A protein surface rich in charged and polar side chains is hard to grip, because every group that a binder strips of water needs a new partner. The site here, a short loop and its flanking helices on a core-binding (CB) domain-containing protein from Eubacteriales, mixes such groups with a few hydrophobic footholds. The binder is an antibody Fv, with heavy (HC) and light (LC) chains each numbered sequentially. All structures and binding outcomes here come from computation, and none has been measured.

Target sequence: MSNLYEKMKFEMELRGYSQNTKKHYLNHVRLLERFCNKPLEQILSDEIKQYLHHRIKKGVSYSNIDISCNAFKVMFNSVLKRNWSDDIIIRPKY

Starting design: VH: EVQLVESGGGLVQPGGSLRLSCAASGFTLDDFWIHWVRQAPGKGLEWVASINPDSGLTYYADSVKGRFTISADTSKNTAYLQMNSLRAEDTAVYYCARTSEDLEIPNVLEYWGQGTLVTVSS VL: DIQMTQSPSSLSASVGDRVTITCRASQSVSSYLAWYQQKPGKAPKLLIYSASSLQSGVPSRFSGSRSGTDFTLTISSLQPEDFATYYCQQYYSKPYTFGEGTKVEIK

Predicted complex (target, then binder):
């Protein structure tokens, strides 16, 4: 597991996330990395928007999208220190 | 078993066109990135183009931009490289390669076909 | 673009020798570095990923290491089947780039 994913796991443990939540958050970030075909540290906020839009167009549930957004905030804000606001990682409204 | 089989290579004159195919079996094409990597005779490896068949996202090397188009037909589980305005320096064995299924290394080129030769000569 | 400078271009060695091949990146690629083995007429075969992780099915005599932008492939005891050309490849950023290759020949 790369150093970034170990750091993400550590951050989630500090927050007291359940084992199931940690597993799902890590998986959501790995799927983003595959989608973009580039390292996490090179992924831009517009690319995250493109990924989320693609998943919405494929019919992914809003609750699954919310999990993605929460997972991305841990990786990009807490680990990578990007300090992205909710305006940068836009969630679909119910 | 994951397999990638390239076809469509041959002899072509400068300025001509060829379409290469990369037929995939043992996996669903739209789950993975497909890359084309070429190797000129007696030379090293050069990355050419990449596609995400699910999203349609693509990347190209500067040496082929505007001349080559990577595409995929998920119904045929096949990726393509349309090569136009061919030049002598495009002469190479063309490999298609797929990324790893291990999500810890999603961008590594783990599976390779055996290649198809393209010769661009007068 | 990130250039990968690989050395030596060729080497001659005997069975049982320790072989070291180096690759230098023109800028940081983090640990996004792979090593491939290629035999004549065959496609490249992945040996090492993430600079130092051994691909499944690859013998433990192969190892990789990183020091900053310098990367090393080591074969601890060369076997007859290891005579081939070796390439490093960065997959940190597009365009993906390969080293020029190191041909390992029988002495």
């Amino acid at each position: 597991m790369s150093n970034l994913y170990e750091k993400m796991k550590f951050e989630m443990e500090l927050r007291g996330y359940s084992q199931n939540t940690k597993k799902h958050y890590l998986n959501h970030v790995r799927l983003l990395e595959r989608f973009c075909n580039k390292p996490l540290e090179q992924i831009l906020s517009d690319e995250i928007k493109q990924y989320l839009h693609h998943r919405i167009k494929k019919g992914v549930s809003y609750s699954n999208i919310d999990i993605s957004c929460n997972a991305f905030k841990v990786m990009f804000n807490s680990v990578l220190k990007r300090n992205w606001s909710d305006d940068i990682i836009i969630r679909p409204k119910y | 078993e994951v397999q990638l089989v390239e076809s469509g290579g041959g002899l072509v004159q400068p300025g001509g066109s060829l379409r290469l195919s990369c037929a995939a079996s043992g996996f669903t094409l739209d789950d993975f990135w497909i890359h084309w990597v070429r190797q000129a005779p007696g030379k090293g490896l050069e990355w050419v183009a990449s596609i995400n068949p699910d999203s349609g996202l693509t990347y190209y090397a500067d040496s082929v931009k505007g001349r080559f188009t990577i595409s995929a037909d998920t119904s045929k589980n096949t990726a393509y490289l349309q090569m136009n305005s061919l030049r002598a320096e495009d002469t190479a064995v063309y490999y298609c390669a797929r990324t790893s299924e291990d999500l810890e290394i999603p961008n590594v080129l783990e599976y390779w076909g055996q290649g198809t030769l393209v010769t661009v000569s007068s | 673009d990130i250039q990968m400078t690989q050395s030596p271009s060729s080497l001659s060695a005997s069975v049982g020798d320790r072989v070291t091949i180096t690759c230098r990146a023109s800028q940081s690629v983090s640990s996004y570095l792979a090593w491939y083995q290629q035999k004549p007429g065959k496609a490249p075969k992945l040996l090492i990923y993430s600079a130092s992780s051994l691909q499944s099915g690859v013998p433990s005599r192969f190892s990789g290491s990183r020091s900053g932008t310098d990367f090393t492939l080591t074969i601890s005891s060369l076997q007859p089947e290891d005579f081939a050309t070796y390439y490093c490849q960065q997959y940190y950023s597009k365009p993906y780039t390969f080293g020029e290759g190191t041909k390992v020949e029988i002495k």

Each variant is built on the working design, the best so far, and compared with it. Binder residues carry HC or LC; all others belong to the target.

What happens with HC D54R + LC Y32W + LC Y96Q? Predicted affinity is far lower, and the variant finds no reliable binding position. HC Asp54, in CDR-H2, had a hydrogen bond to His54 and a salt bridge to Lys58, which arginine would plausibly repel. LC Tyr32 lay against Pro39 and LC Tyr96 bonded to Asn37, so those edits could also contribute.

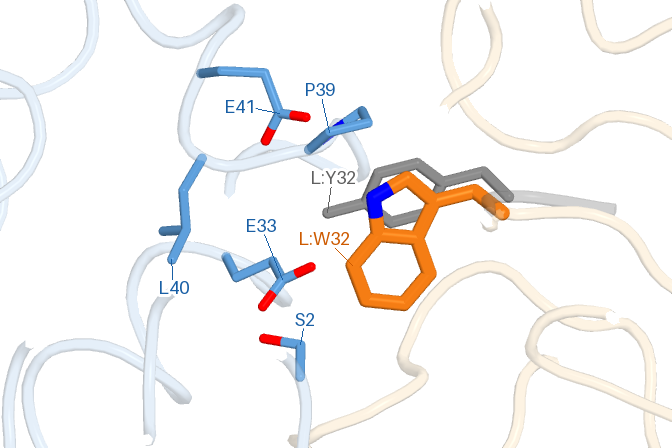
LC Y32W overlaid on the starting pose near target Glu33, Pro39 and Glu41, with the old side chain gray, the new one orange and the target blue. Here and below, any dashes link polar atoms that lie close in one sampled model; the description keeps to bonds found in a majority of the models.

How does HC F32I + HC S55Q + LC Y92F + LC K94A fare? It is computed to be strongly unfavorable, with no trustworthy placement. Alanine cannot reproduce the hydrogen bonds from LC Lys94, in CDR-L3, to Asn37. The other edits alter residues beside Arg34, Phe35 and Gln42, leaving the cause open.

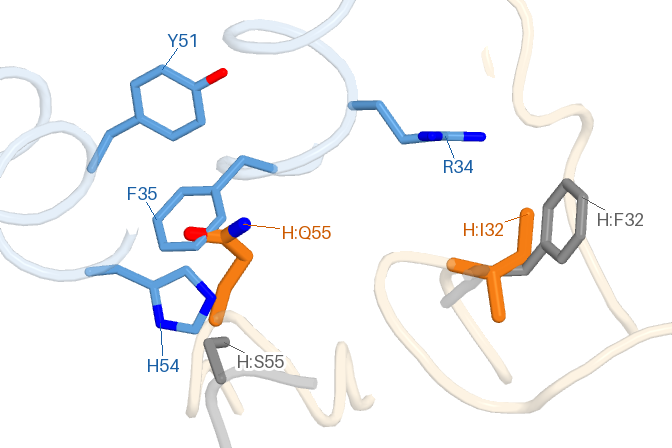
HC S55Q and HC F32I overlaid on the starting pose, with target Arg34, Phe35, Tyr51 and His54.

What about HC S55Q + HC P106I? The pair is predicted to destabilize the complex severely, leaving its geometry uncertain. HC Ser55 rested on Phe35, and HC Pro106, in CDR-H3, on Glu33 and Arg34. Glutamine may need more room than serine, or branched isoleucine may reshape the loop.

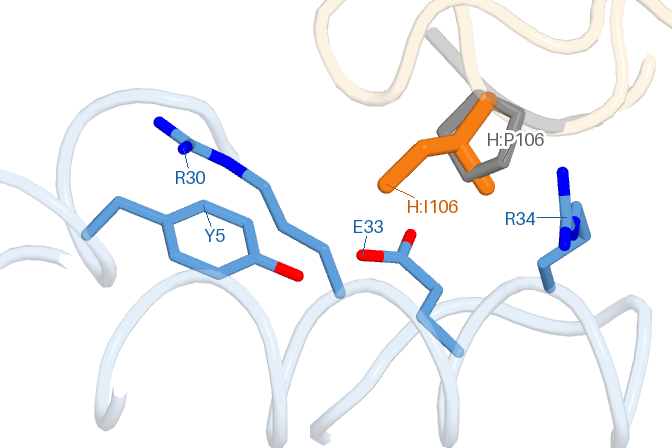
HC P106I beside target Arg30, Glu33 and Arg34.

What does HC W33Y + LC Y32M do? Predicted affinity falls sharply, and no convincing complex forms. HC Trp33, in CDR-H1, covered Phe35 and Asn37 while hydrogen bonding to the backbone of Arg34 and Phe35. Tyrosine puts its donor elsewhere and may not manage both jobs, though methionine also removes a ring from Pro39.

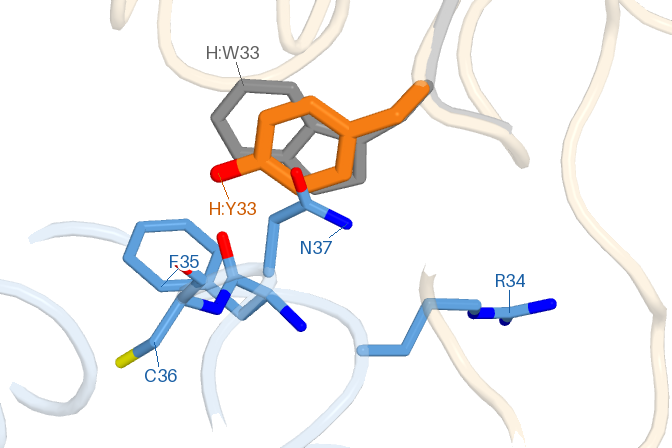
HC W33Y overlaid on the starting pose, with target Arg34, Phe35, Cys36 and Asn37.

Where does HC N52S + HC S55K + HC T99L + LC Y32F lead? The set is computed to be highly unfavorable, without a dependable pose. HC Asn52 bonded to the Phe35 backbone, which shorter serine might not reach. Lysine and leucine also add bulk near Phe35 and Asn37, and phenylalanine removes a hydroxyl from CDR-L1.

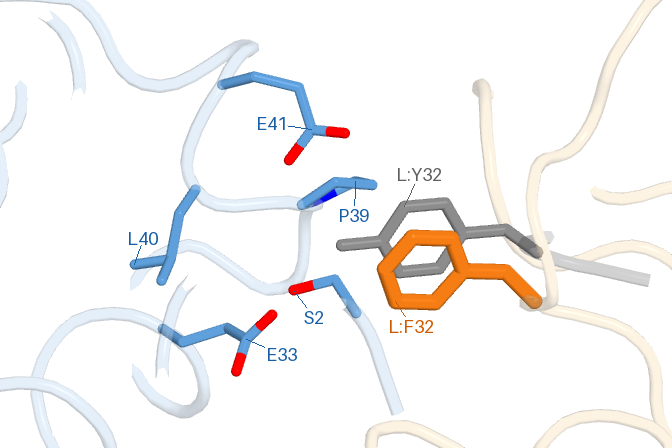
LC Y32F near target Glu33, Pro39 and Glu41.

And HC H35D + HC D54T + HC T99N + LC Y92H? Predicted affinity is much lower, and the model cannot dock the variant with confidence. Threonine gives up the charge that paired with Lys58, while histidine shrinks a ring that spanned Pro39, Glu41 and Gln42. The other edits change residues on the fringe of Asn37.

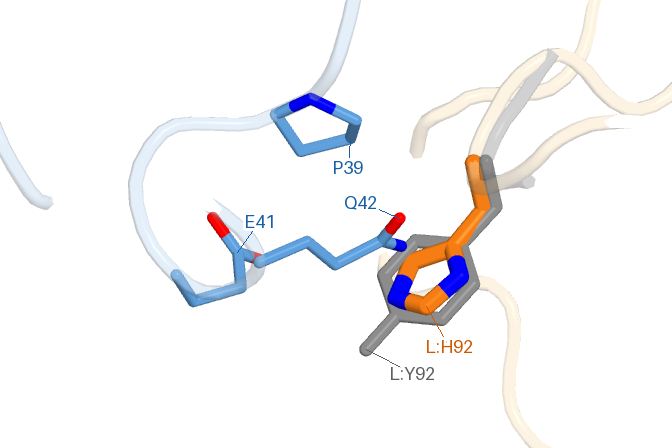
LC Y92H overlaid on the starting pose, with target Pro39, Glu41 and Gln42.

What comes of HC S55Y + LC Y32I + LC Y91D? These edits are predicted to destabilize the complex greatly, and its arrangement is unresolved. Tyrosine may crowd Phe35, while both LC edits remove aromatic rings near Pro39. Every replacement of HC Ser55 so far is larger, but none comes alone.

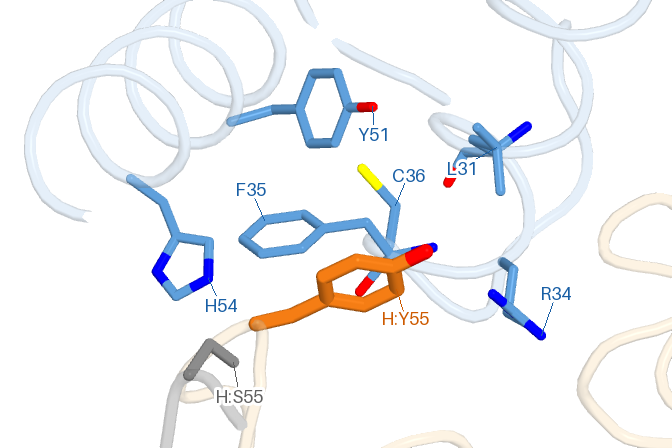
HC S55Y overlaid on the starting pose, with target Arg34, Phe35, Tyr51 and His54.

How does the complex respond to HC Y59R + HC N107L + LC K94Y? The combination is computed to be favorable and becomes the working design. HC Asn107, in CDR-H3, contacted only Asn37; leucine gives up that hydrogen bond but lies across Glu33, Asn37, Lys38 and Pro39. LC Tyr94 preserves the bonds to Asn37, and HC His35 gains one. HC Arg59 keeps the bond to the Cys36 backbone, despite nearing the positive Lys38. LC Tyr32 now reaches Glu41, while LC Tyr92 leaves Pro39 and Glu41. Broader packing around a still well-paired Asn37 is a plausible explanation.

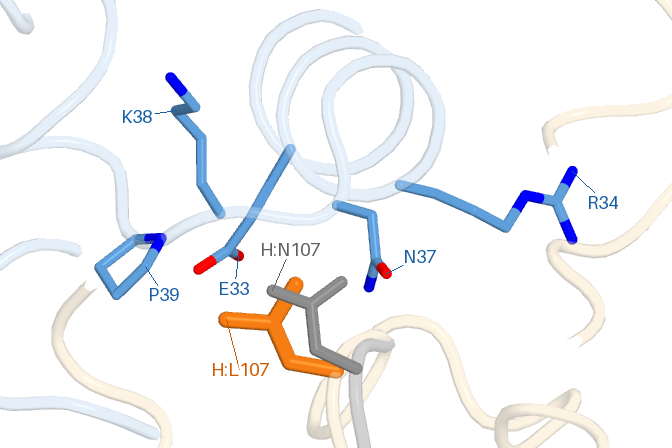
HC N107L with target Glu33, Asn37, Lys38 and Pro39.

What follows from HC D54S + HC R59I + LC Y32W? Predicted affinity drops steeply, with no credible binding mode. Serine cannot form the Lys58 salt bridge, and isoleucine has no side-chain donor for Cys36. Tryptophan also replaces a tyrosine that now hydrogen bonds to Glu41.

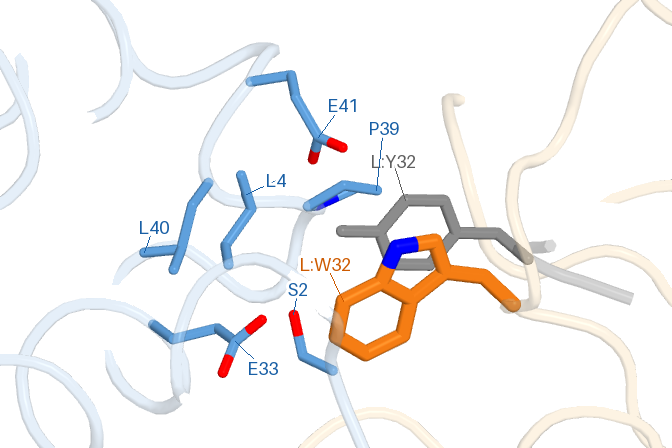
LC Y32W near target Leu4, Glu33, Pro39 and Glu41.

What is the effect of HC T28D + HC L29I + HC R59Y + LC V29I? It is computed to be very unfavorable, and the contacts do not say why. The restored HC Tyr59 still bonds to the Cys36 backbone and swaps charge repulsion for packing against Lys38. The remaining edits, in CDR-H1 and CDR-L1, make no lasting target contact, though they might affect loop shape.

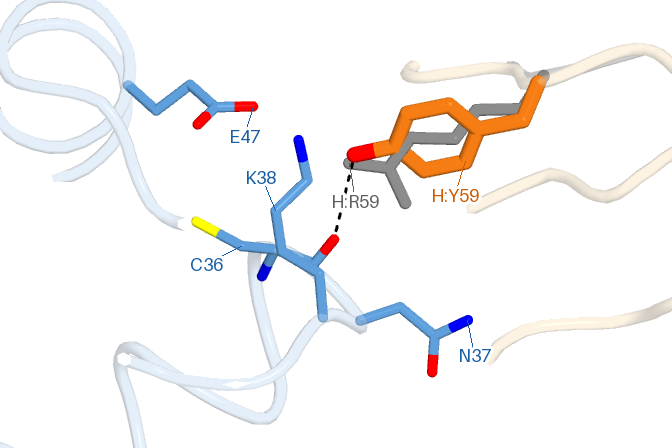
HC R59Y with target Cys36, Asn37, Lys38 and Glu47.

How about HC S55N + HC L107E + LC S93N + LC Y94N? The variant is predicted to destabilize the complex heavily, and no placement is reliable. Glutamate puts a negative charge where leucine touched Glu33, a likely mismatch. LC Asn94 may be too short to reach Asn37, and the serine edits add bulk near Phe35 and Gln42.

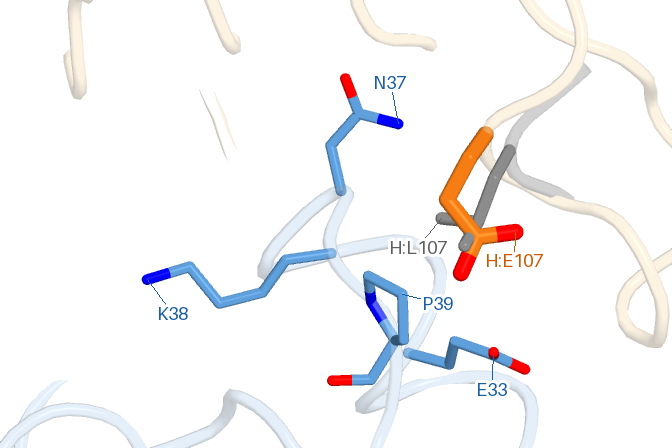
HC L107E overlaid on the earlier pose, with target Glu33, Asn37, Lys38 and Pro39.

What happens with HC P106Q + LC Y96F? Predicted affinity is higher, and both edits join the working design. Glutamine retains proline's packing on Glu33 and Arg34 and adds hydrogen bonds to Glu33 and the Arg30 backbone, which isoleucine's side chain could not have made. LC Phe96, in CDR-L3, loses tyrosine's bond to the Asn37 backbone and only grazes that residue. The glutamine looks the likelier contributor, although it is not tested alone.

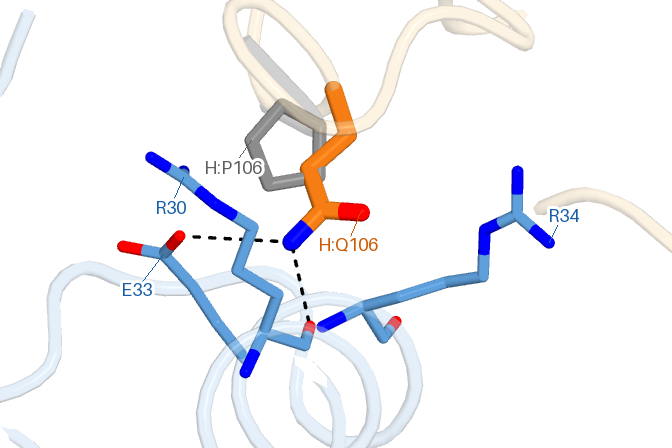
HC P106Q with target Arg30, Glu33 and Arg34.

What does HC D31N + HC D54N + HC S100K bring? It is computed to be markedly unfavorable. HC Asn54 has nearly the shape of aspartate but no charge, and it loses both the His54 hydrogen bond and the Lys58 salt bridge. The other edited residues lose their faint contact with Arg34, and HC Leu103 slips off Leu31. All the edits make the binder more positive near basic target residues, which may matter.

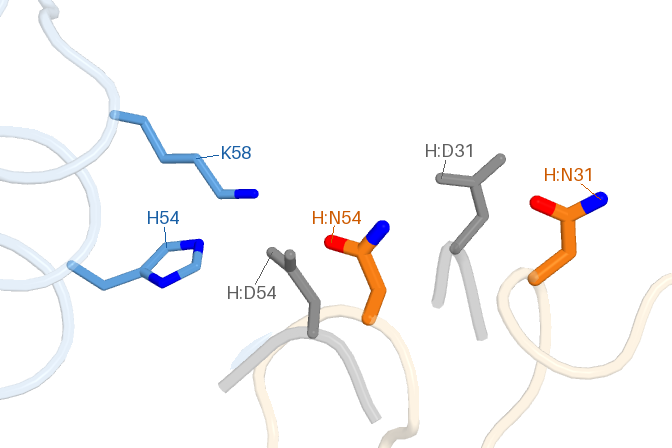
HC D54N and HC D31N, with target His54 and Lys58.

How does HC D54E + HC S100G + HC E104R + LC Y92F fare? It is predicted to stabilize the complex and becomes the working design. HC Glu54 keeps aspartate's hydrogen bond and salt bridge, and its longer chain also packs against His54. HC Gly100 and HC Arg104, in CDR-H3, drop marginal contacts with Arg34 and Arg30. LC Phe92 stays against Gln42 without the hydrogen bond. Meanwhile, the HC Asp31 backbone bonds to Arg34, and HC Leu103 trades Leu31 and Arg34 for Tyr5. The gain could come from the longer acid, a shifted CDR-H3 or both.

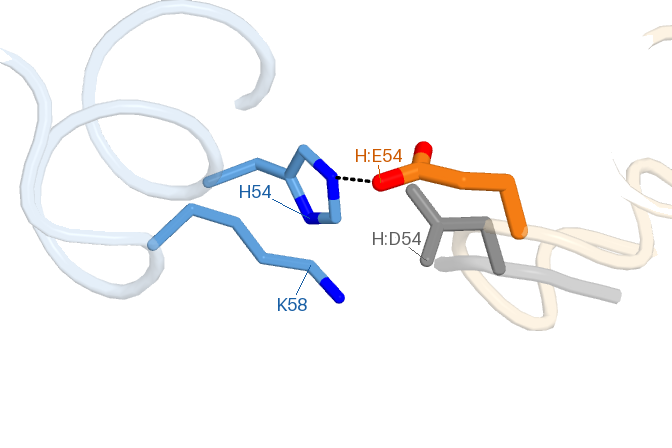
HC D54E with target His54 and Lys58.

What about HC L57Y + HC R59V + LC Y32K? Predicted affinity is far lower. HC Tyr57, in CDR-H2, adds packing on Phe35 and Gln50, but HC Val59 loses the Cys36 bond. LC Lys32 keeps Pro39 yet fails to engage Glu41 despite its opposite charge, and the salt bridge from HC Glu54 to Lys58 disappears. The extra packing apparently cannot repay these polar losses.

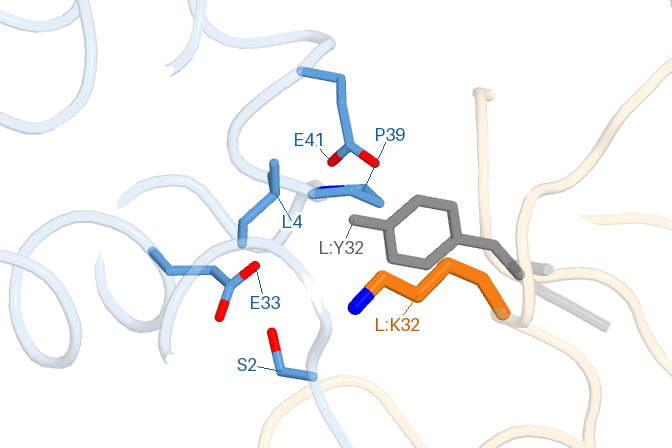
LC Y32K near target Glu33, Pro39 and Glu41.

The best design overall carries HC D54E + Y59R + S100G + E104R + P106Q + N107L and LC Y92F + K94Y + Y96F. Its predicted affinity is far higher than that of the starting design, and its interface is modelled with confidence.

Final design: VH: EVQLVESGGGLVQPGGSLRLSCAASGFTLDDFWIHWVRQAPGKGLEWVASINPESGLTRYADSVKGRFTISADTSKNTAYLQMNSLRAEDTAVYYCARTGEDLRIQLVLEYWGQGTLVTVSS VL: DIQMTQSPSSLSASVGDRVTITCRASQSVSSYLAWYQQKPGKAPKLLIYSASSLQSGVPSRFSGSRSGTDFTLTISSLQPEDFATYYCQQYFSYPFTFGEGTKVEIK

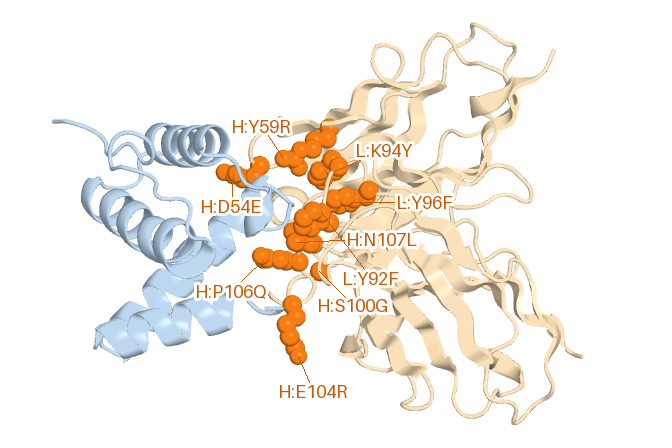
The whole final complex, with the target pale blue, the binder pale orange and side chains that differ from the start as orange spheres.

Because edits always come in groups, the lessons for single positions are inferences. The predictions favor a binder that pairs up the target's exposed backbone from Arg34 to Asn37, using HC Trp33, HC Asn52 and a long donor such as arginine at HC 59. The Asn37 side chain finds partners in HC His35 and LC Tyr94. Around this core, the models prefer an acid at HC 54 for His54 and Lys58, glutamine at HC 106 for Arg30 and Glu33, leucine at HC 107 across the target's loop, and tyrosine at LC 32 for Pro39 and Glu41.

The changes to avoid, on these predictions, are removing or reversing the charge at HC 54, enlarging HC Ser55 beside Phe35, putting an acid at HC 107, placing an aliphatic residue at HC 59, and replacing HC Trp33 or LC Tyr32. The hydroxyls at LC 92 and LC 96 appear dispensable.